The target was a nucleotidyl transferase domain-containing protein from Euteleosteomorpha, a group of bony fishes. Its binding site combined a largely hydrophobic helical surface with neighbouring loops and a few charged side chains.

Target sequence: MKAVILAAGYGTRLQRDVSSDRSGRFAHLVGVPKPLLPVGRSPLISRWVRALTRSGAVDGIYVVTNALHQAAFAVWAAEFPEVQILSDETRSNEERLGAVACLQLAVKHFGIQDGVIVIGGDTLFREDFSLGRVAQKVSELQARSADSCLLLCYRCRDEETQKYGILEVDDDLRVLRMKEKPRPSETESRRACPCFYVFSKESLPLLDAFLQEKKDAPIEERDAPGNFVSWLIPRKPVFTQEISGRFDVGNLPSYLECDVYFSQKLQDDKTFMV

The starting design was a 74-residue minibinder with three helices: VRPYTDERLQRGARYVRRRAGDEAMDAFMAVFTVLYGPDAFDGFDPDLEDDYDDEELELFERILQALLAAMAAQ

Structure prediction before any mutation:
Amino acid sequence: MKAVILAAGYGTRLQRDVSSDRSGRFAHLVGVPKPLLPVGRSPLISRWVRALTRSGAVDGIYVVTNALHQAAFAVWAAEFPEVQILSDETRSNEERLGAVACLQLAVKHFGIQDGVIVIGGDTLFREDFSLGRVAQKVSELQARSADSCLLLCYRCRDEETQKYGILEVDDDLRVLRMKEKPRPSETESRRACPCFYVFSKESLPLLDAFLQEKKDAPIEERDAPGNFVSWLIPRKPVFTQEISGRFDVGNLPSYLECDVYFSQKLQDDKTFMV
Amino acid sequence: VRPYTDERLQRGARYVRRRAGDEAMDAFMAVFTVLYGPDAFDGFDPDLEDDYDDEELELFERILQALLAAMAAQ
Repeated sequence: MKAVILAAGYGTRLQRDVSSDRSGRFAHLVGVPKPLLPVGRSPLISRWVRALTRSGAVDGIYVVTNALHQAAFAVWAAEFPEVQILSDETRSNEERLGAVACLQLAVKHFGIQDGVIVIGGDTLFREDFSLGRVAQKVSELQARSADSCLLLCYRCRDEETQKYGILEVDDDLRVLRMKEKPRPSETESRRACPCFYVFSKESLPLLDAFLQEKKDAPIEERDAPGNFVSWLIPRKPVFTQEISGRFDVGNLPSYLECDVYFSQKLQDDKTFMV
Repeated sequence: VRPYTDERLQRGARYVRRRAGDEAMDAFMAVFTVLYGPDAFDGFDPDLEDDYDDEELELFERILQALLAAMAAQ
């Protein structure tokens, strides 16, 4: 498989919190892209690259950034010769292509003809997460149907359903539907889907079909990867696997909780935690 | 593959200074303070002499070239 890390976002919410803080304690976070935020004294994205490299699950790692952040990612990537970077050529949030378009850009530019692990550049998981278990589950699913895709889910609270895509599944954990940011009353499901997806090779041509179908739609309907996932579910076998939780780095309090968590994991392999 | 330690970051800053001068060193330190936090260069001594192994030279030269390209684009 290949890995694509989506890192072209502008992180406007966290930057508002950091800019509003008058203590000066977080001045070093001003202008920092979420994937480059220090988490446990290591950039968030570095944790994914180390985990992906160690897992043996992928033979190519690609990072999609924007033109505004490209220089920072280029300096960062010097540490990781296995990483290839692509800019989406945008310089502001208003110019953004959308995450699905960035994924398609990477698939076309790098000539990806393999299954793809897609990772949000602001996403981390709890200590019990394993790329090895993910890769094993994908292999089992694709032995039954070669075009199978895998999503992750974790249990969220009632008040959190409006933050995430929520998965409705059958008894075999096949995904029947994804509801984008539903009210708690609109679904009984509490299976929140993080920005981590495994798409089969056979699913990759459907990126172009989706984007062509949505070409005249508002950016909100074709930006988040959840829009493509929701559209893909009736078209491909999509399954889910439960994880214990996800870290939110979208605001300053949540970032600080994430940083504390990873700082406290002083085990020999903490640099491979994601 | 390996994470930067505070010592490795400081050795990298001294390499950049020796190869490309103080302005390049200051740019290196600014970027890696962002990446590794505000205390990444606590106790930094720019005048220490280092011996570099081949792996470090390769790494620091890649960083230097990426940094110089970024500075030229400004």

All structures and binding effects described here were computed by evaluating modelled complexes, and none was measured.

In the starting model, the binder's second and third helices met the target helix carrying Val75, Trp76, Ala78 and Glu79. The end of the second helix and the following loop also reached target His28, Leu36 and the stretch from Arg41 to Pro43. Each mutant was compared with the parent sequence, meaning the best design up to that point.

The first mutant, A66L, enlarged an alanine in the binder's third helix that rested against target Val75. It was a far poorer predicted binder, and Ala66 stayed. No reliable bound arrangement emerged, so the leucine's contacts could not be read. The likely explanation was that the helices approached closely enough here to admit a methyl group but not a branched side chain.

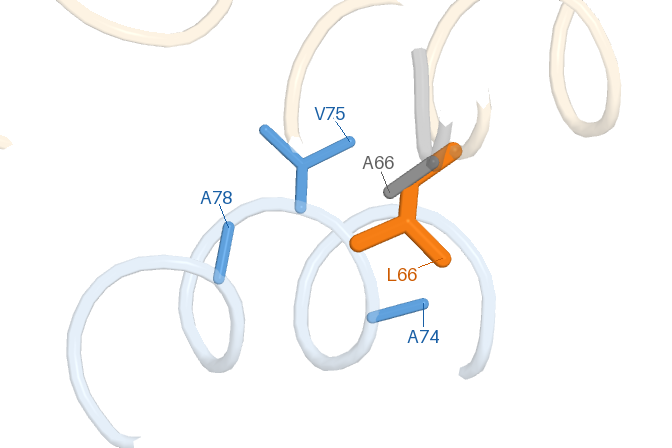
The A66L swap near target Ala74, Val75 and Ala78, with the old side chain in gray, the new one in orange and target residues in blue. In every panel, a dashed line is a polar contact in that particular model; the description keeps to bonds found in a majority of the models.

D39G removed a binder loop aspartate that formed a salt bridge with target Arg41. Predicted binding was about the same, and the parent sequence was kept. Glycine made no lasting contact with the target, which suggested that the salt bridge was worth little. Exposed charge pairs often contribute weakly because water solvates both partners well.

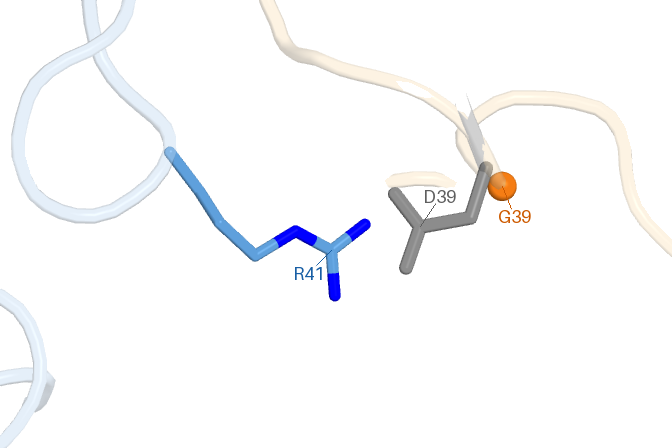
The D39G swap beside target Arg41.

At the end of the binder's second helix, Y36L replaced a tyrosine that lay against target Ser42 and Pro43 and hydrogen-bonded to Glu79. The result was a poorer predicted binder, which was set aside. Its placement on the target was uncertain. Leucine is hydrophobic but has neither a flat ring nor a hydroxyl, and either loss could have mattered.

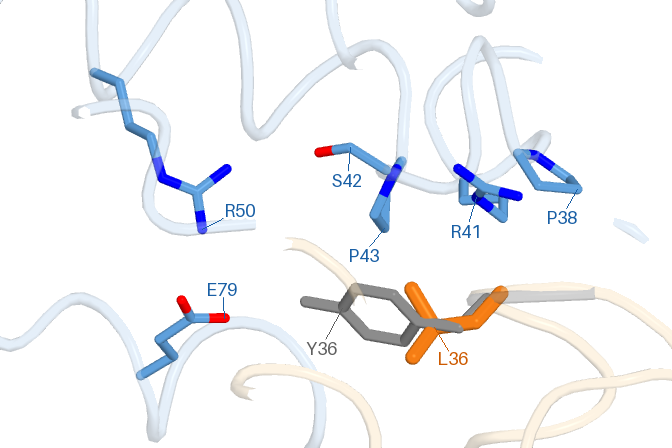
The Y36L swap among target Pro38, Arg41, Ser42, Pro43, Arg50 and Glu79.

R62E reversed a charge in the third helix, where binder Arg62 hydrogen-bonded to the backbone of target Ala78 and leaned on Pro81. This mutant was a much poorer predicted binder, so the arginine remained. The model could not settle how the mutant docked. A glutamate side chain cannot donate a hydrogen bond to a backbone carbonyl, and its charge may also have been repelled by nearby target Glu79.

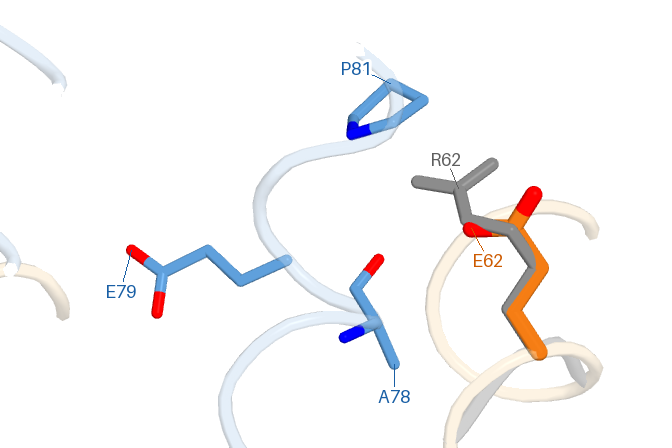
The R62E mutant laid onto the earlier design's pose, with target Ala78, Glu79 and Pro81.

Y36E returned to the binder tyrosine that spanned target Ser42, Pro43 and Glu79. It gave a far poorer predicted binder and was dropped. Again there was no dependable complex to inspect. Beyond removing the ring, the swap would have put an acid near target Glu79, a plausible reason why it cost more than leucine had.

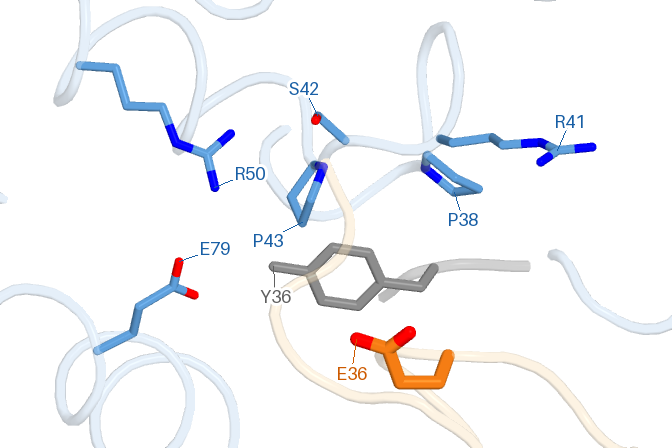
The Y36E swap with target Pro38, Arg41, Ser42, Pro43, Arg50 and Glu79.

In Y36M, a flexible, nonpolar methionine replaced the same tyrosine, with its loop packing and its hydrogen bond to target Glu79. The mutant was a poorer predicted binder than the parent sequence, and its binding mode was unresolved. Tyr36 was retained. Since leucine, glutamate and methionine all fell short, the position seemed to need the ring, the hydroxyl or both.

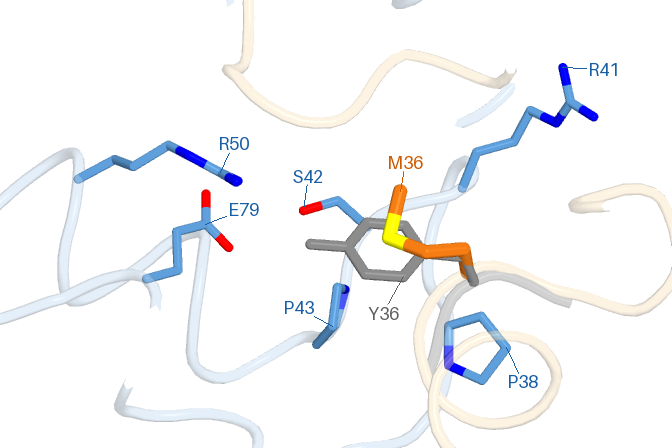
The Y36M swap, with target Ser42, Pro43 and Glu79 among the surrounding residues.

V1Q + V34A changed two binder valines together. Val1 grazed target Arg50, Glu79, Phe80 and Glu82, while Val34 in the second helix sat against target Val32. The pair made a better predicted binder and became the parent sequence. Gln1 held no persistent contact, and Ala34 lightly brushed target His28, Val32, Leu36 and Pro38. Binder Pro3 lost its contact with target Thr271, as did binder Arg62 with target Pro81. A smaller residue at position 34 may have eased the fit against the loops, or glutamine may have suited an exposed terminus, but neither swap was tested alone.

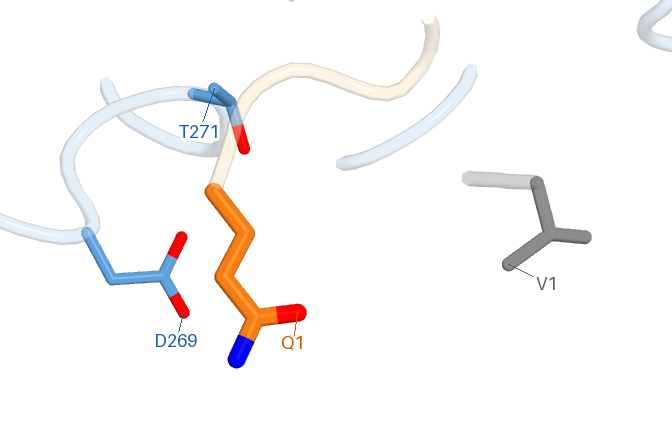
The V1Q swap near target Asp269 and Thr271, with the old binder laid onto the new pose.

Y4N put a small polar residue in the binder's N-terminal loop, where Tyr4 had rested on target Glu79. This was a better predicted binder, and the swap was carried forward. Asn4 had no stable partner on the target, and binder Pro3 no longer lay against target Arg50. These lost contacts did not explain the gain, although the bulky ring may have been awkward to accommodate.

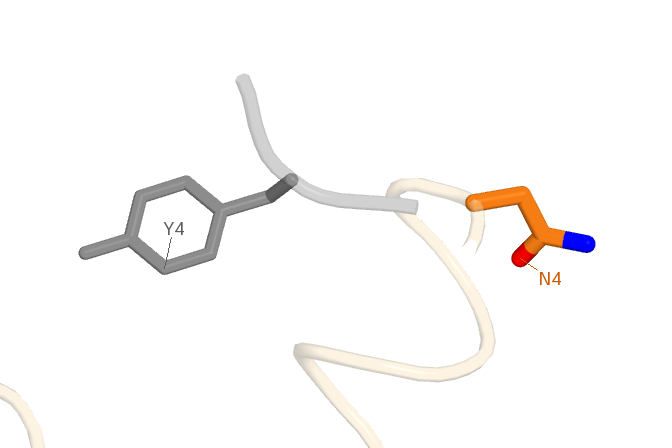
The Y4N swap, with the old binder laid onto the new pose and no target residue close enough to draw.

T33S + L35Y altered the binder's second helix. Thr33 only skimmed target His28, whereas Leu35 nestled among target Leu36, Pro43 and Trp76. Together the swaps produced a poorer predicted binder, and neither was kept. Ser33 made no regular contact. Tyr35 still met target Leu36 and Trp76 and added a hydrogen bond to the backbone of Ala72, but it gave up Pro43, and binder Val31 lost its packing against target Val75. The larger ring may have displaced the helix at a cost the hydrogen bond could not repay, though the serine could have contributed too.

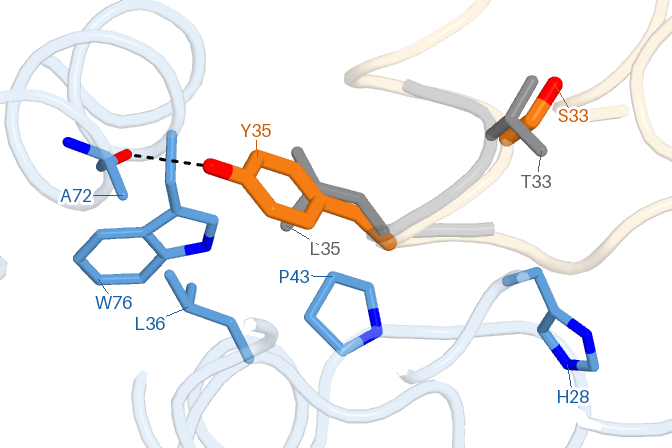
The T33S + L35Y swaps with target His28, Leu36, Pro43, Ala72 and Trp76.

A30V + D39N combined a swap at binder Ala30, a second-helix residue with no consistent target contact, with one at Asp39, which by then only grazed target Arg41. A better predicted binder resulted, and both swaps entered the parent sequence. Val30 remained off the interface and Asn39 met Arg41 just as lightly, so the contacts offered no explanation. An effect on the binder's own packing or loop shape was possible, but it could not be assigned to either swap.

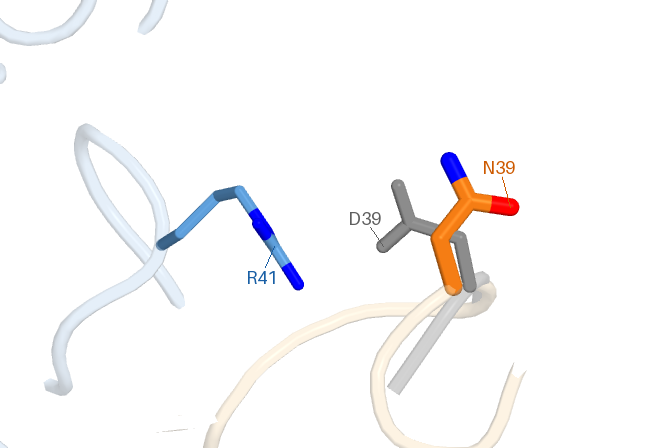
The D39N swap beside target Arg41.

F32Y added a hydroxyl to a phenylalanine in the binder's second helix that pressed against target Val75. The mutant was a poorer predicted binder, and Phe32 stayed. The tyrosine ring still lay on Val75, so no lost contact accounted for the decline. One possibility was that the hydroxyl became partly buried without a hydrogen-bond partner to replace water.

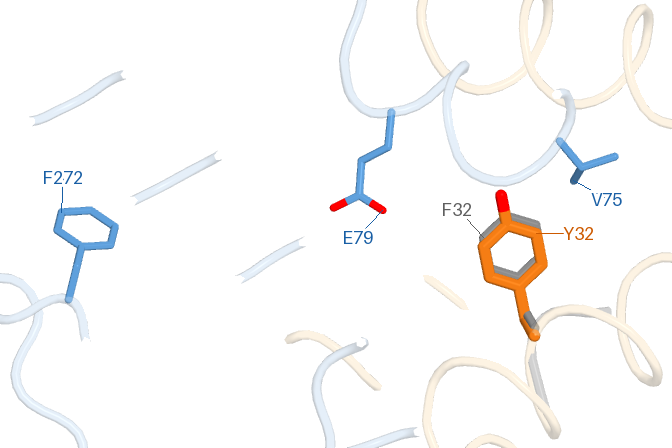
The F32Y swap with target Val75, Glu79 and Phe272.

N4M revisited the binder's N-terminal loop, where Asn4 made no sustained contact with the target. Methionine gave a better predicted binder, which took over as the parent sequence. Met4 lay against target Glu79, and the binder shifted its position on the target. Tyrosine had touched the same glutamate yet fared worse than asparagine, so that contact alone was not the explanation. A slender, flexible chain may have fitted along the glutamate's methylene groups more easily than a rigid ring.

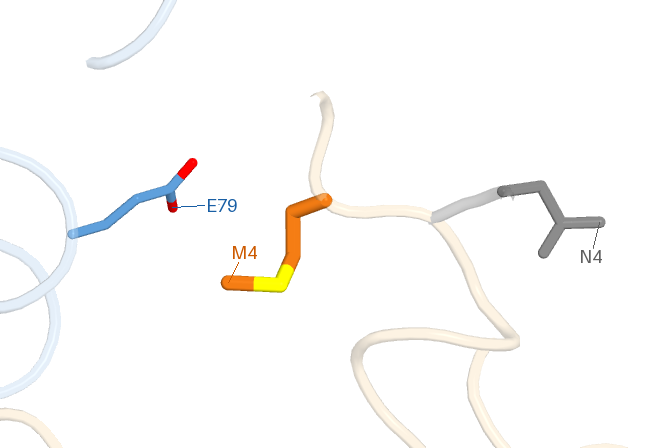
The N4M swap beside target Glu79, with the old binder laid onto the new pose.

In the third helix, L67F exchanged a binder leucine that only brushed target Val75 for an aromatic residue. It proved a far poorer predicted binder and was discarded. Phe67 touched Val75 just as faintly, but binder Val31 and Ala66 both lost their packing against that valine, and binder Leu35 lost target Pro43. Losses spread over two helices suggested that the added bulk disturbed how they sat together on the target.

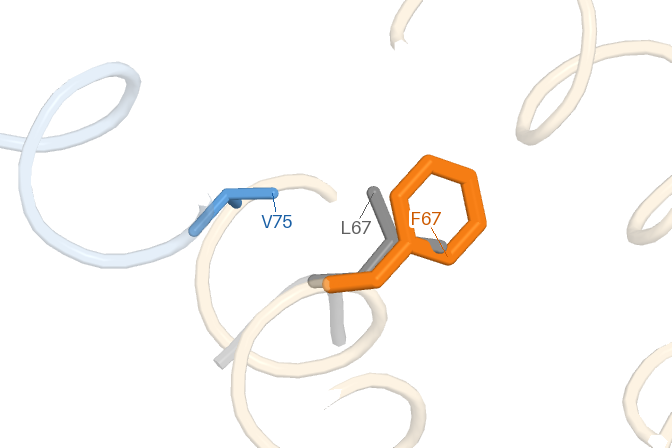
The L67F swap near target Val75.

A66G removed the binder methyl group that rested on target Val75. This left a poorer predicted binder, so alanine was again retained. Gly66 scarcely reached the valine, and glycine also tends to destabilize helices. Taken with A66L, the result pointed to a narrow size preference, with alanine filling a gap that leucine would overfill.

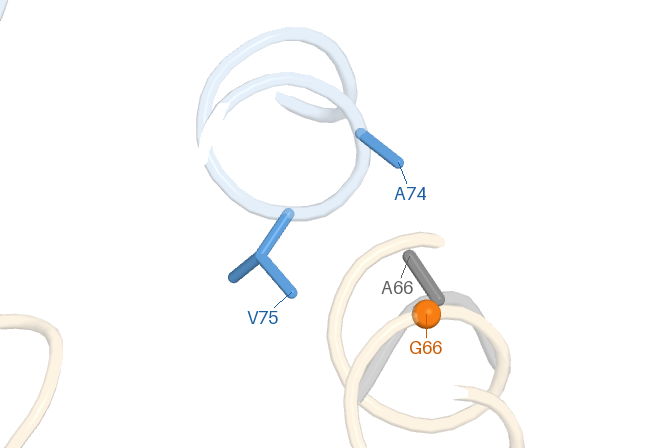
The A66G swap opposite target Ala74 and Val75.

D26E lengthened an acidic residue in the binder's second helix that had no regular contact with the target. The mutant was neither a better nor a poorer predicted binder to any clear degree, and the parent sequence stood. Glu26 also stayed off the interface, where a swap that preserved charge would be expected to matter little.

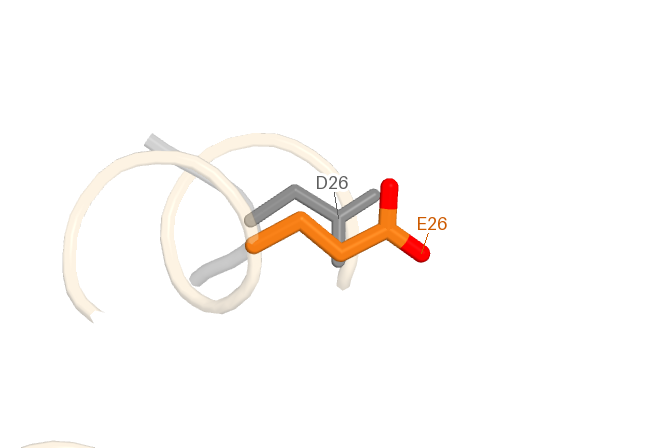
The D26E swap, with no target residue close enough to draw.

L67Q placed a polar amide at binder Leu67, the residue in light contact with target Val75. The outcome was a poorer predicted binder, and leucine was kept. Gln67 actually packed against Val75, but binder Val31 lost its own contact there. Both replacements at position 67 had now cost that contact, suggesting that leucine helped position the neighbouring helix despite touching the target so little.

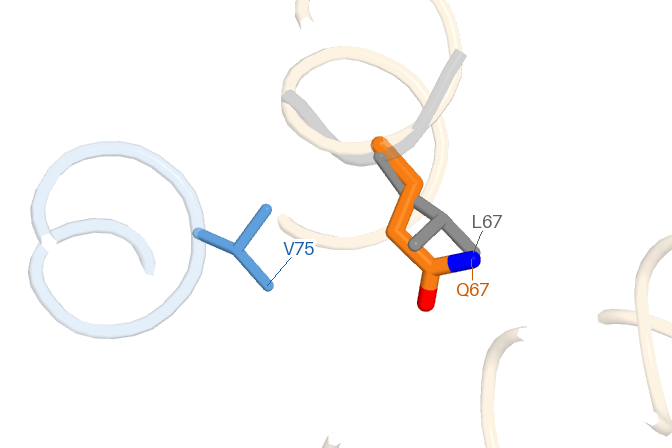
The L67Q swap near target Val75.

The best design overall was the parent sequence established by N4M. It differed from the start by V1Q + Y4M + A30V + V34A + D39N and was a far better predicted binder, with a confidently modelled interface.

Final sequence: QRPMTDERLQRGARYVRRRAGDEAMDAFMVVFTALYGPNAFDGFDPDLEDDYDDEELELFERILQALLAAMAAQ

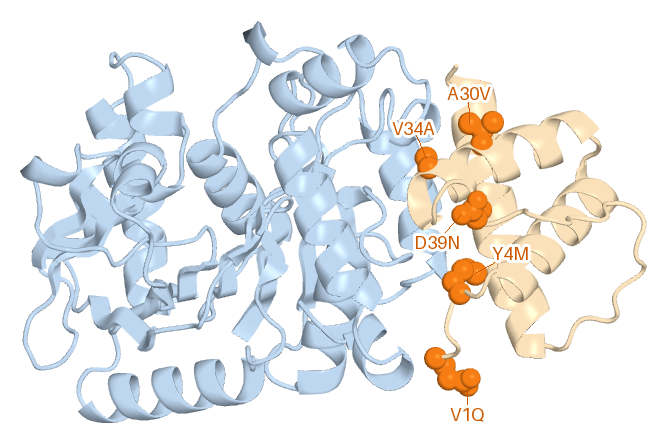
The whole final complex, with the target in pale blue, the binder in pale orange and the side chains that differ from the start as orange spheres.

Against this target, the predictions favored a closely fitted hydrophobic patch, with binder Val31, Phe32 and a small Ala66 around target Val75, probably supported by an aliphatic Leu67. Binder Leu35 suited the surface formed by target Leu36, Pro43 and Trp76, while binder Pro38, Leu59 and Ile63 covered target His28, Glu79 and Ala78, respectively. Two favored binder residues combined packing with a hydrogen bond: Tyr36, between target Ser42, Pro43 and Glu79, and Arg62, at target Pro81 and the backbone of Ala78.

At the binder's edge, the predictions preferred a flexible methionine at position 4 and did not require a salt bridge from position 39. Gln1 with Ala34, and Val30 with Asn39, were supported only as pairs. The predictions disfavored acids at binder positions 36 and 62, aliphatic replacements for Tyr36, extra bulk at 66, 67 and possibly 35, glycine at 66, and added polarity at 32 or 67.